Side-chain changes in a minibinder against thiopurine S-methyltransferase

The target is a thiopurine S-methyltransferase from Pseudomonadota, or possibly one domain of it. Its site is built mostly from loops and helices, with hydrophobic patches flanked by charged side chains.

Target sequence: MDHAFWMERWKLGQIGFHRSDVNGMLLRHHAVLGAASRVLVPLCGKSLDLDWLAAQGHEVVGIELSRLAADAFFAEHRLHPAVEVLPAATRLKAGRIEILCGDFFAIGAQDLGRVDAWYDRAALIALPAAMRGAYVDHLAKLLAPGARGLLVTLDYTPATAQGPPFAVDEAEVRARHARDFTVASLERNDVLGQEPRFQERGITAMHEQAYALRRRPSGGEATG

Starting binder, 63 residues: MSDKDIAEEQIEVLKERIKEYGPNKEAEKMLKEMEELLKEGKYDEFLDYYPPSTLYYYLYLFK

Predicted structure:
């Protein structure tokens, strides 16, 4: 694609935190997830990132509350999933991709199986502040000790004027993950110019930020 | 399908919460924006702003 194409997309605000493209932070930082891992994608919707991760050789397990979104993912990729009913979810599986359709907070390690990596994009930032602690606590219970994570967040000013998606700044990321994870910042990008809806709502500064996380070895273990 | 159906699911969940728990200023503001996007056929933009993960927020909003 030529320079004129990219300039036009920038004018229209079509680049940035856009669902129709694989996330740029994933493209640049996917190596933190390891090679050929079993990767959990919480609150995955019908994200193109699921297919991209599978194409890299990962086994991918999404968790998604909406059956419509889960079905749409498989239909749009021309996949015909096998369907299995579990105690807390319906499993839809085709090739290297499965989606557990159910409530993230109700799905446990027994239904999920062992995961050694996770990719959190549009999950933590979809939740109101009151739910983020419980989300991180539940996530820690689902992950194997030493699991490797890539977290992508939004941070914007004023934080209280907008959401969802919510602003979750680096201080909050570190505070919420401190008990069960290590956290290292990878990249922070100014994305305001690519987000006309946020600008229309009075947002005057907006960044996307990626973090490498590691599940601590001394956290709670799943015991069967 | 399916982008329209997914967007409509979110609108219906939010409307149901408003009906059950009464008016909420933030919810009504979101609903107005969602309905404008749906009316204009901007389903990709709807789901960029209000992906299915937002269902957790709608279920929480009135608790």
């Amino acid at each position: 694609m030529d320079h004129a194409f990219w300039m036009e997309r920038w004018k229209l605000g079509q680049i940035g935190f856009h669902r129709s493209d694989v996330n740029g932070m994933l493209l640049r930082h996917h190596a933190v997830l390891g090679a050929a891992s079993r990767v959990l994608v919480p609150l995955c919707g019908k994200s193109l990132d699921l297919d991209w991760l599978a194409a890299q050789g990962h086994e991918v397990v999404g968790i998604e509350l909406s059956r419509l979104a889960a079905d749409a993912f498989f239909a749009e990729h021309r996949l015909h999933p096998a369907v299995e009913v579990l105690p807390a979810a319906t499993r839809l599986k085709a090739g290297r991709i499965e989606i557990l359709c159910g409530d993230f907070f109700a799905i446990g390690a027994q239904d999920l199986g062992r995961v050694d990596a996770w990719y959190d994009r549009a999950a933590l930032i979809a939740l109101p502040a009151a739910m983020r602690g419980a989300y991180v606590d539940h996530l820690a219970k689902l992950l194997a000790p030493g699991a490797r994570g890539l977290l992508v967040t939004l941070d914007y000013t004023p934080a209280t004027a907008q959401g969802p998606p919510f602003a979750v700044d680096e201080a909050e990321v570190r505070a919420r993950h401190a008990r069960d994870f290590t956290v290292a910042s990878l990249e922070r990008n100014d994305v305001l110019g690519q987000e006309p809806r946020f600008q229309e709502r009075g947002i005057t500064a907006m960044h996307e930020q990626a973090y490498a996380l590691r599940r601590r070895p001394s956290g709670g273990e799943a015991t069967g | 399908m399916s982008d329209k159906d997914i967007a409509e699911e979110q609108i219906e969940v939010l409307k149901e919460r408003i009906k059950e728990y009464g008016p909420n200023k933030e919810a009504e503001k979101m609903l107005k924006e969602m309905e404008e996007l749906l009316k204009e056929g901007k389903y990709d933009e709807f789901l960029d702003y209000y992906p299915p993960s937002t269902l957790y927020y709608y279920l929480y909003l009135f608790k």

All structures and binding effects described here are predicted by computation, and none has been measured.

The binder's fourth helix sets Tyr56 among the target's Leu43, Leu65, Phe105, Leu127 and Met131. Its first helix lies against target Lys46, Leu68 and Ala69, while its second and third face target Arg197. Each variant is made from the template, meaning the best design so far, and every change is in the binder.

The first variant changes leucine 55 to arginine in the fourth helix and is predicted to boost binding. Leucine rests on target Leu65, and arginine keeps that contact while reaching Ser66. A long chain with a polar tip may suit this mixed surface, although contacts also shift elsewhere. This becomes the template.

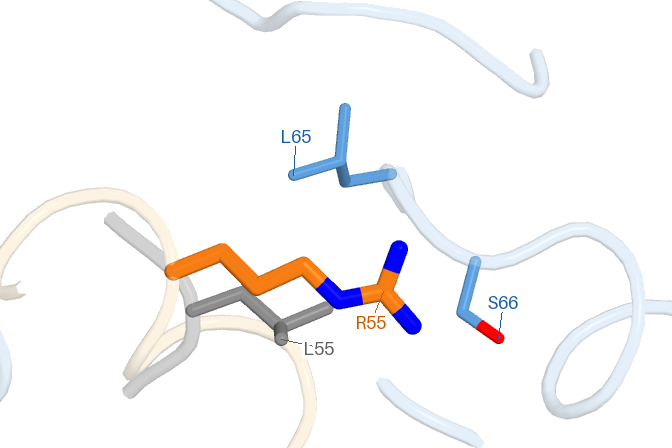
Leucine 55 to arginine, with the old side chain in gray, the new in orange, and target Leu65 and Ser66 in blue. In every panel, a dashed line is a polar contact in that particular model; the discussion ignores those that don't recur across predictions.

Changing tyrosine 49 to methionine and tyrosine 57 to valine leaves predicted affinity about level. Met49, in the third helix, retains target Arg197 and Phe198 and adds Pro165. Val57, in the fourth, still meets target Pro128, Pro164 and Phe166. Nonaromatic hydrophobic residues seem adequate here, but the template stays.

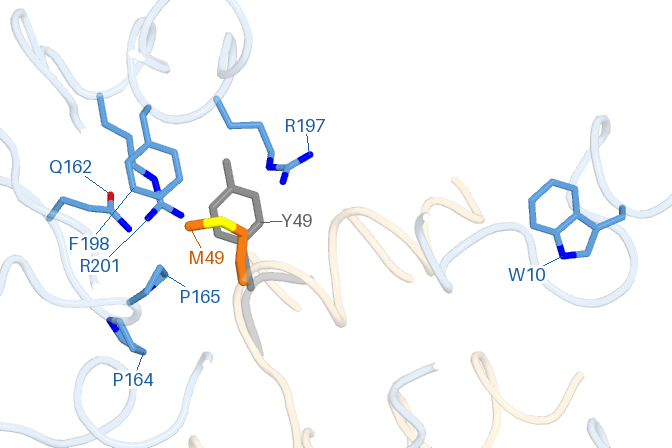
Tyrosine 49 to methionine, beside target Pro165, Arg197 and Phe198.

Isoleucine 6 to methionine, glutamate 9 to arginine and glutamate 45 to lysine together bring a predicted loss. In the first helix, Met6 covers much the same surface as before, but Arg9 drops the hydrogen bond to target Ser66. In the third, Lys45 gives up the salt bridge to target Arg197. Either charge reversal could be responsible, and none of the changes is kept.

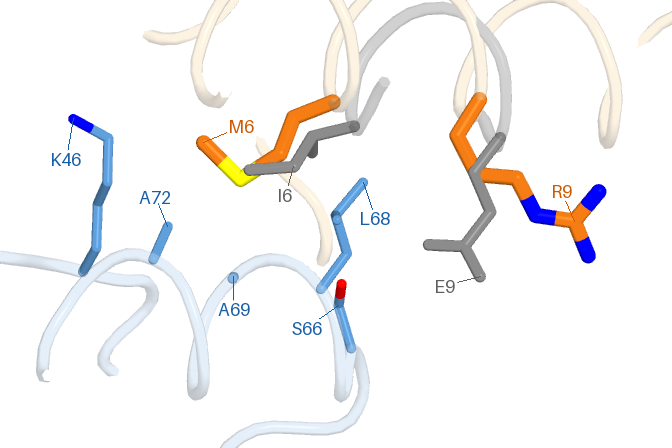
Isoleucine 6 to methionine and glutamate 9 to arginine, with target Lys46, Ser66, Leu68 and Ala69.

With glutamate 9 to tyrosine and tyrosine 60 to arginine, predicted affinity decreases sharply. The bond to target Ser66 disappears again. In the fourth helix, Tyr60 lies across target Pro128 and Ala130, whereas arginine holds only the proline and may fit this nonpolar patch poorly. The two effects cannot be separated, and the template stands.

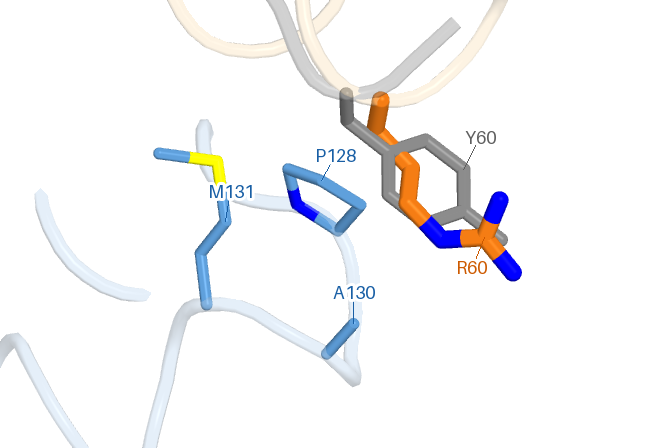
Tyrosine 60 to arginine, near target Pro128, Ala130 and Met131.

Glutamate 33 to arginine, glutamate 45 to tyrosine and tyrosine 49 to glutamine are jointly predicted to be harmless, with no gain to carry forward. Position 33, in the second helix, loses its salt bridge to target Arg201, position 45 loses its bridge to Arg197, and Gln49 only grazes the target. Binder Asp48 now pairs with target Arg197, which may partly compensate.

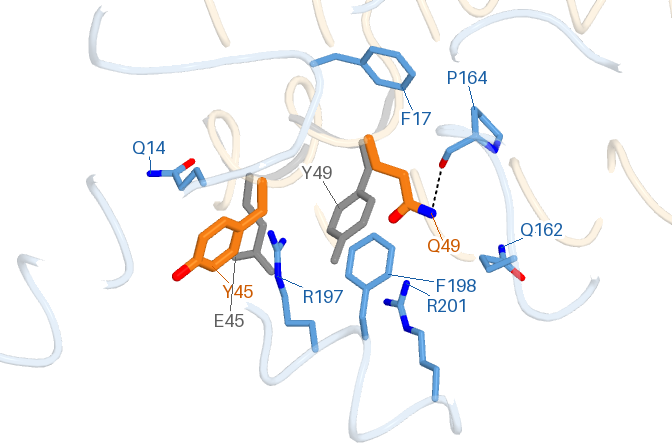
Tyrosine 49 to glutamine and glutamate 45 to tyrosine, with target Phe17, Arg197, Phe198 and Arg201.

Lysine 19 to alanine, glutamate 45 to aspartate and tyrosine 49 to phenylalanine give a predicted gain. Position 19 has no lasting target contact either way. Asp45 preserves the bridge to target Arg197, and binder Asp48 joins it. Phe49, lacking the hydroxyl, adds target Pro165 and Arg201 to its contacts with Arg197 and Phe198. A better-seated ring is plausible, though not tested alone. All three changes enter the template.

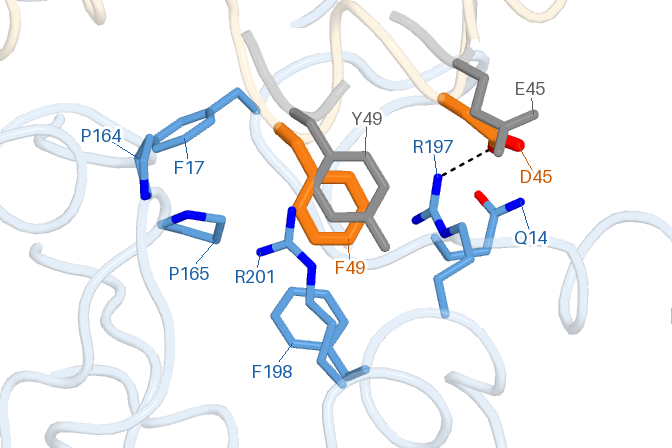
Tyrosine 49 to phenylalanine and glutamate 45 to aspartate, with target Pro165, Arg197, Phe198 and Arg201.

Isoleucine 6 to leucine, leucine 47 to isoleucine and aspartate 48 to lysine make little difference to predicted binding. Leu6 keeps the same neighbors, and position 47 stays clear of the target. Lys48 trades the salt bridge with target Arg197 for one with Glu195, perhaps an even exchange. The template is unchanged.

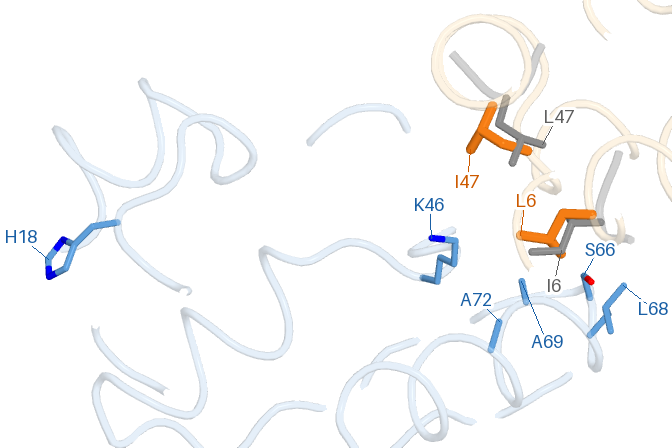
Isoleucine 6 to leucine and leucine 47 to isoleucine, with target His18, Lys46, Leu68 and Ala69.

Arginine 55 to proline, on its own, is predicted to diminish binding and is not kept. Both residues touch target Leu65, while binder Pro52 moves from target Ser66 to Ala69. Proline lacks an amide hydrogen and constrains the backbone, so it may alter how the fourth helix sits.

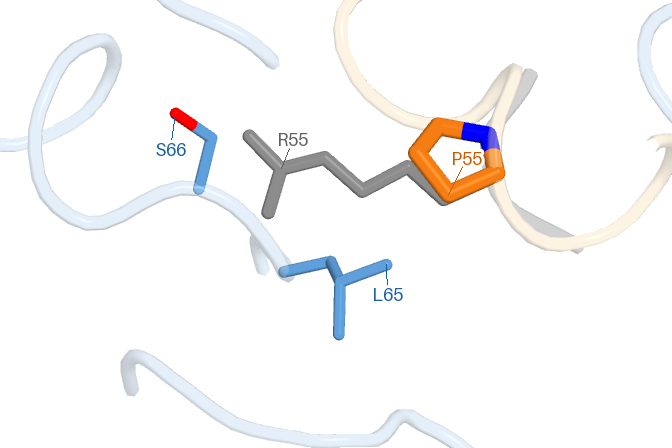
Arginine 55 to proline, beside target Leu65 and Ser66.

When arginine 17 to leucine is paired with leucine 59 to lysine, predicted affinity increases. Position 17, in the first helix, has no stable target contact before or after. Leu59 has none either, but lysine reaches from the fourth helix to form a salt bridge with target Asp103. That pairing is the likelier cause, though an indirect effect of Leu17 remains possible. The template takes both changes.

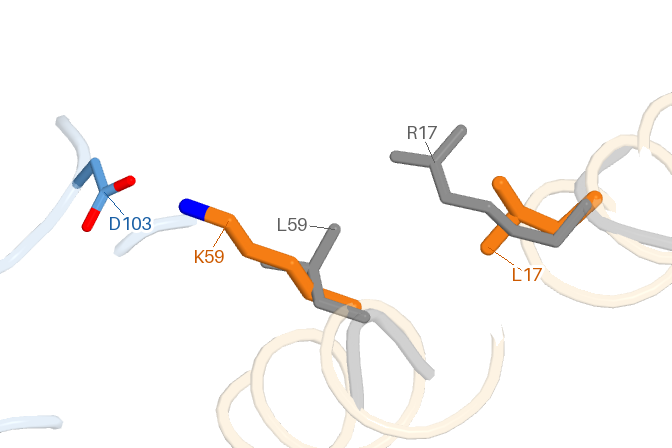
Leucine 59 to lysine and arginine 17 to leucine, with target Asp103.

Proline 51 to alanine, in the loop before the fourth helix, is predicted to be neutral. The contact with target Arg19 goes, as does the bridge from binder Asp48 to target Arg197, suggesting that neither is essential. The template retains proline.

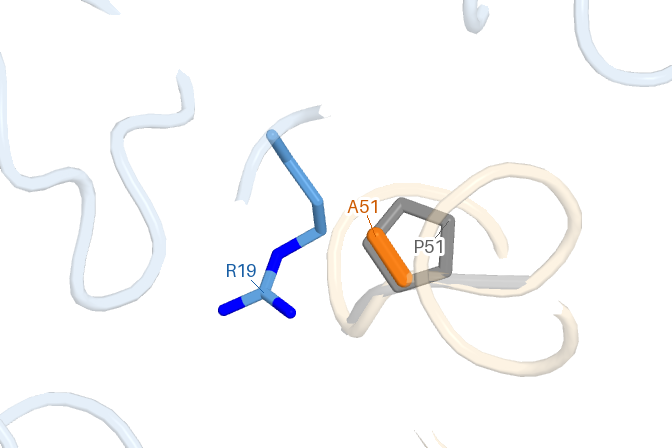
Proline 51 to alanine, next to target Arg19.

Aspartate 3 to asparagine with phenylalanine 49 to tyrosine is predicted to be harmful. Asn3 replaces a salt bridge to target Lys46 with a hydrogen bond. Tyr49 bonds to target Glu195 but leaves Arg201, and binder Asp45 loses its bridge to target Arg197. Weaker charge pairing and altered ring packing may both contribute, and the variant is set aside.

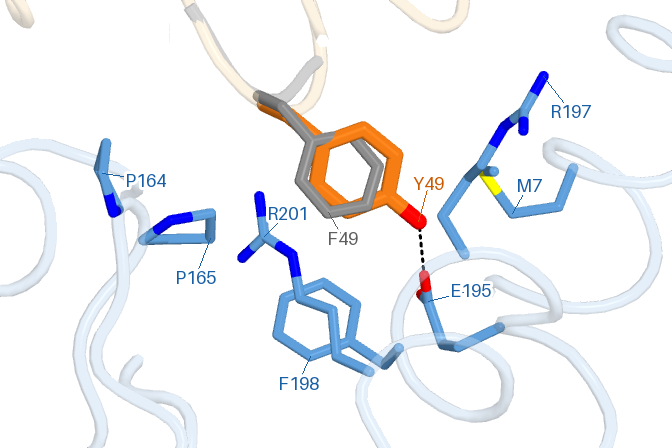
Phenylalanine 49 to tyrosine, among target Pro165, Glu195, Arg197, Phe198 and Arg201.

Threonine 54 to isoleucine and tyrosine 56 to arginine produce a large predicted loss. Ile54 gains contact with target Ala126 and Pro164. Arg56 pairs with target Asp103 but abandons most of the hydrophobic pocket and the hydrogen bond to the backbone of Phe104, and the binder shifts. A salt bridge is probably poor compensation for a buried ring. Neither change is kept.

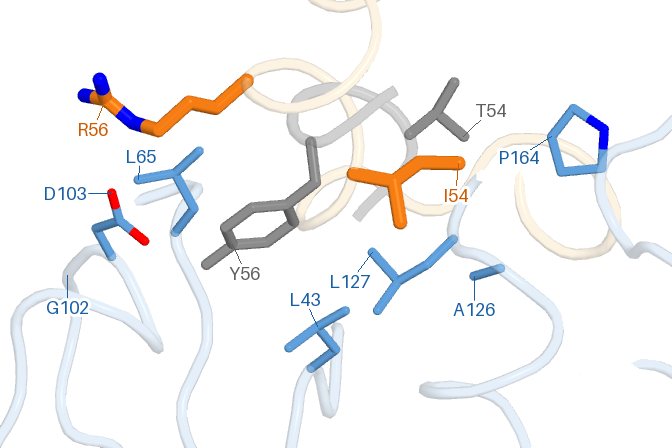
Tyrosine 56 to arginine and threonine 54 to isoleucine, with target Leu65, Asp103, Ala126 and Pro164.

Aspartate 5 to glycine and tyrosine 50 to lysine are predicted to diminish binding greatly. From its loop, Tyr50 leans on target Pro164 and hydrogen-bonds to Arg201, while lysine loses the bond and merely brushes the proline. Position 5 hardly meets the target, but glycine could loosen the first helix. The template stays as it is.

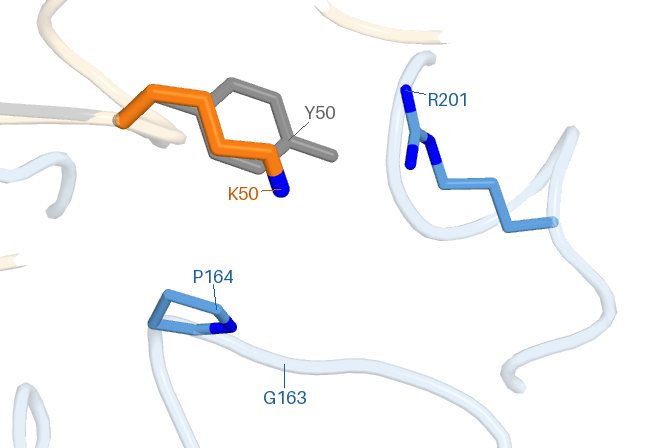
Tyrosine 50 to lysine, near target Gly163, Pro164 and Arg201.

With leucine 47 to phenylalanine and phenylalanine 49 to tyrosine, predicted affinity decreases. Phe47 finds no steady partner, and neighboring Asp48 loses its packing against target His18 and its bond to the Arg19 backbone. Tyr49 keeps the ring's contacts and adds a bond to the backbone of target Phe198, so its own contacts do not explain the result. This variant is dropped.

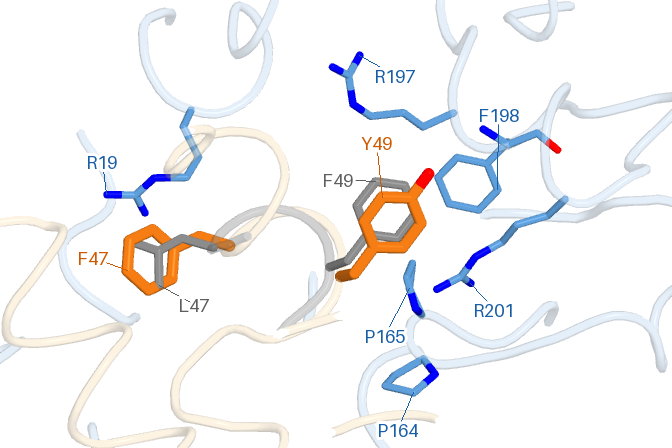
Phenylalanine 49 to tyrosine and leucine 47 to phenylalanine, with target Arg19, Pro165, Arg197 and Phe198.

Phenylalanine 49 to tryptophan, arginine 55 to isoleucine and tyrosine 56 to methionine are together predicted to be very harmful. Trp49 holds the old contacts and adds target Gln162, but Ile55 comes away from target Leu65. Met56 reaches only target Leu65 and Ser66, and the binder moves. The vacated pocket is again a likely cause, and the template is retained.

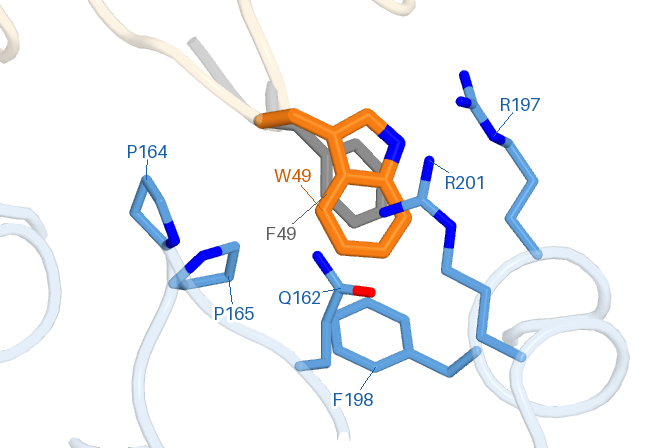
Phenylalanine 49 to tryptophan, with target Gln162, Pro165, Arg197, Phe198 and Arg201.

Leucine 38 to tyrosine, aspartate 48 to alanine and phenylalanine 49 to lysine bring a steep predicted loss and are not adopted. The variant cannot be placed reliably, so its contacts are unknown. In the template, Leu38 is off the interface, while Asp48 engages target Phe17, His18, Arg19 and Arg197. Removing that acid and putting lysine next to the target's arginines plausibly spoils the charge match.

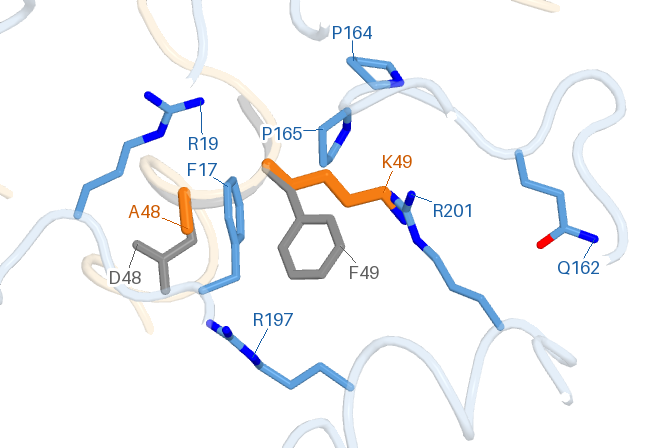
Aspartate 48 to alanine and phenylalanine 49 to lysine, overlaid on the template's pose, with target Phe17, Arg19, Arg197 and Arg201.

The best design overall carries arginine 17 to leucine, lysine 19 to alanine, glutamate 45 to aspartate, tyrosine 49 to phenylalanine, leucine 55 to arginine and leucine 59 to lysine. It shows a large predicted gain over the start, with a confidently modelled interface.

Final binder: MSDKDIAEEQIEVLKELIAEYGPNKEAEKMLKEMEELLKEGKYDDFLDFYPPSTRYYYKYLFK

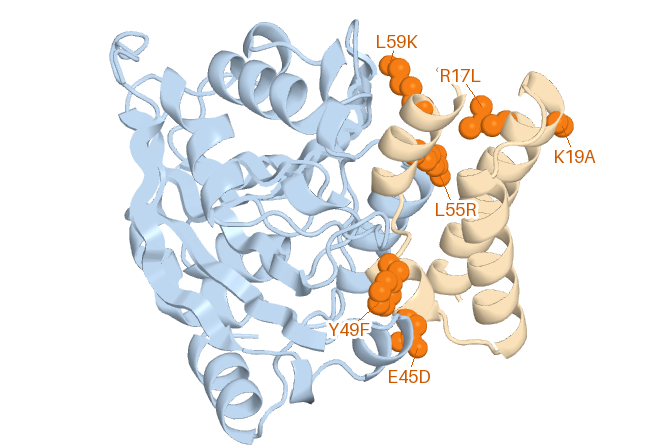
The final complex, with the target in pale blue, the binder in pale orange and side chains that differ from the start as orange spheres.

The predictions favor a binder anchored by aromatic rings: Tyr56 in the hydrophobic pocket, bonded to the backbone of target Phe104, Tyr50 against target Pro164 and Arg201, and Tyr60 over target Pro128 and Ala130. At binder position 49, designs with phenylalanine fare better than those with tyrosine. These preferences are inferred from combined changes, whereas the advantage of arginine over leucine or proline at 55 is seen in isolation.

Around that core, the predictions favor matching polar partners: binder Lys59 for target Asp103, binder Asp3 and Glu9 for target Lys46 and Ser66, and an acid at binder position 45 or 48 for target Arg197. Binder positions 6, 51 and 57 appear to tolerate some nonpolar alternatives. The predictions argue against emptying the pocket around Tyr56, putting proline at 55, or replacing the rings at 49, 50, 56 and 60 with positively charged side chains.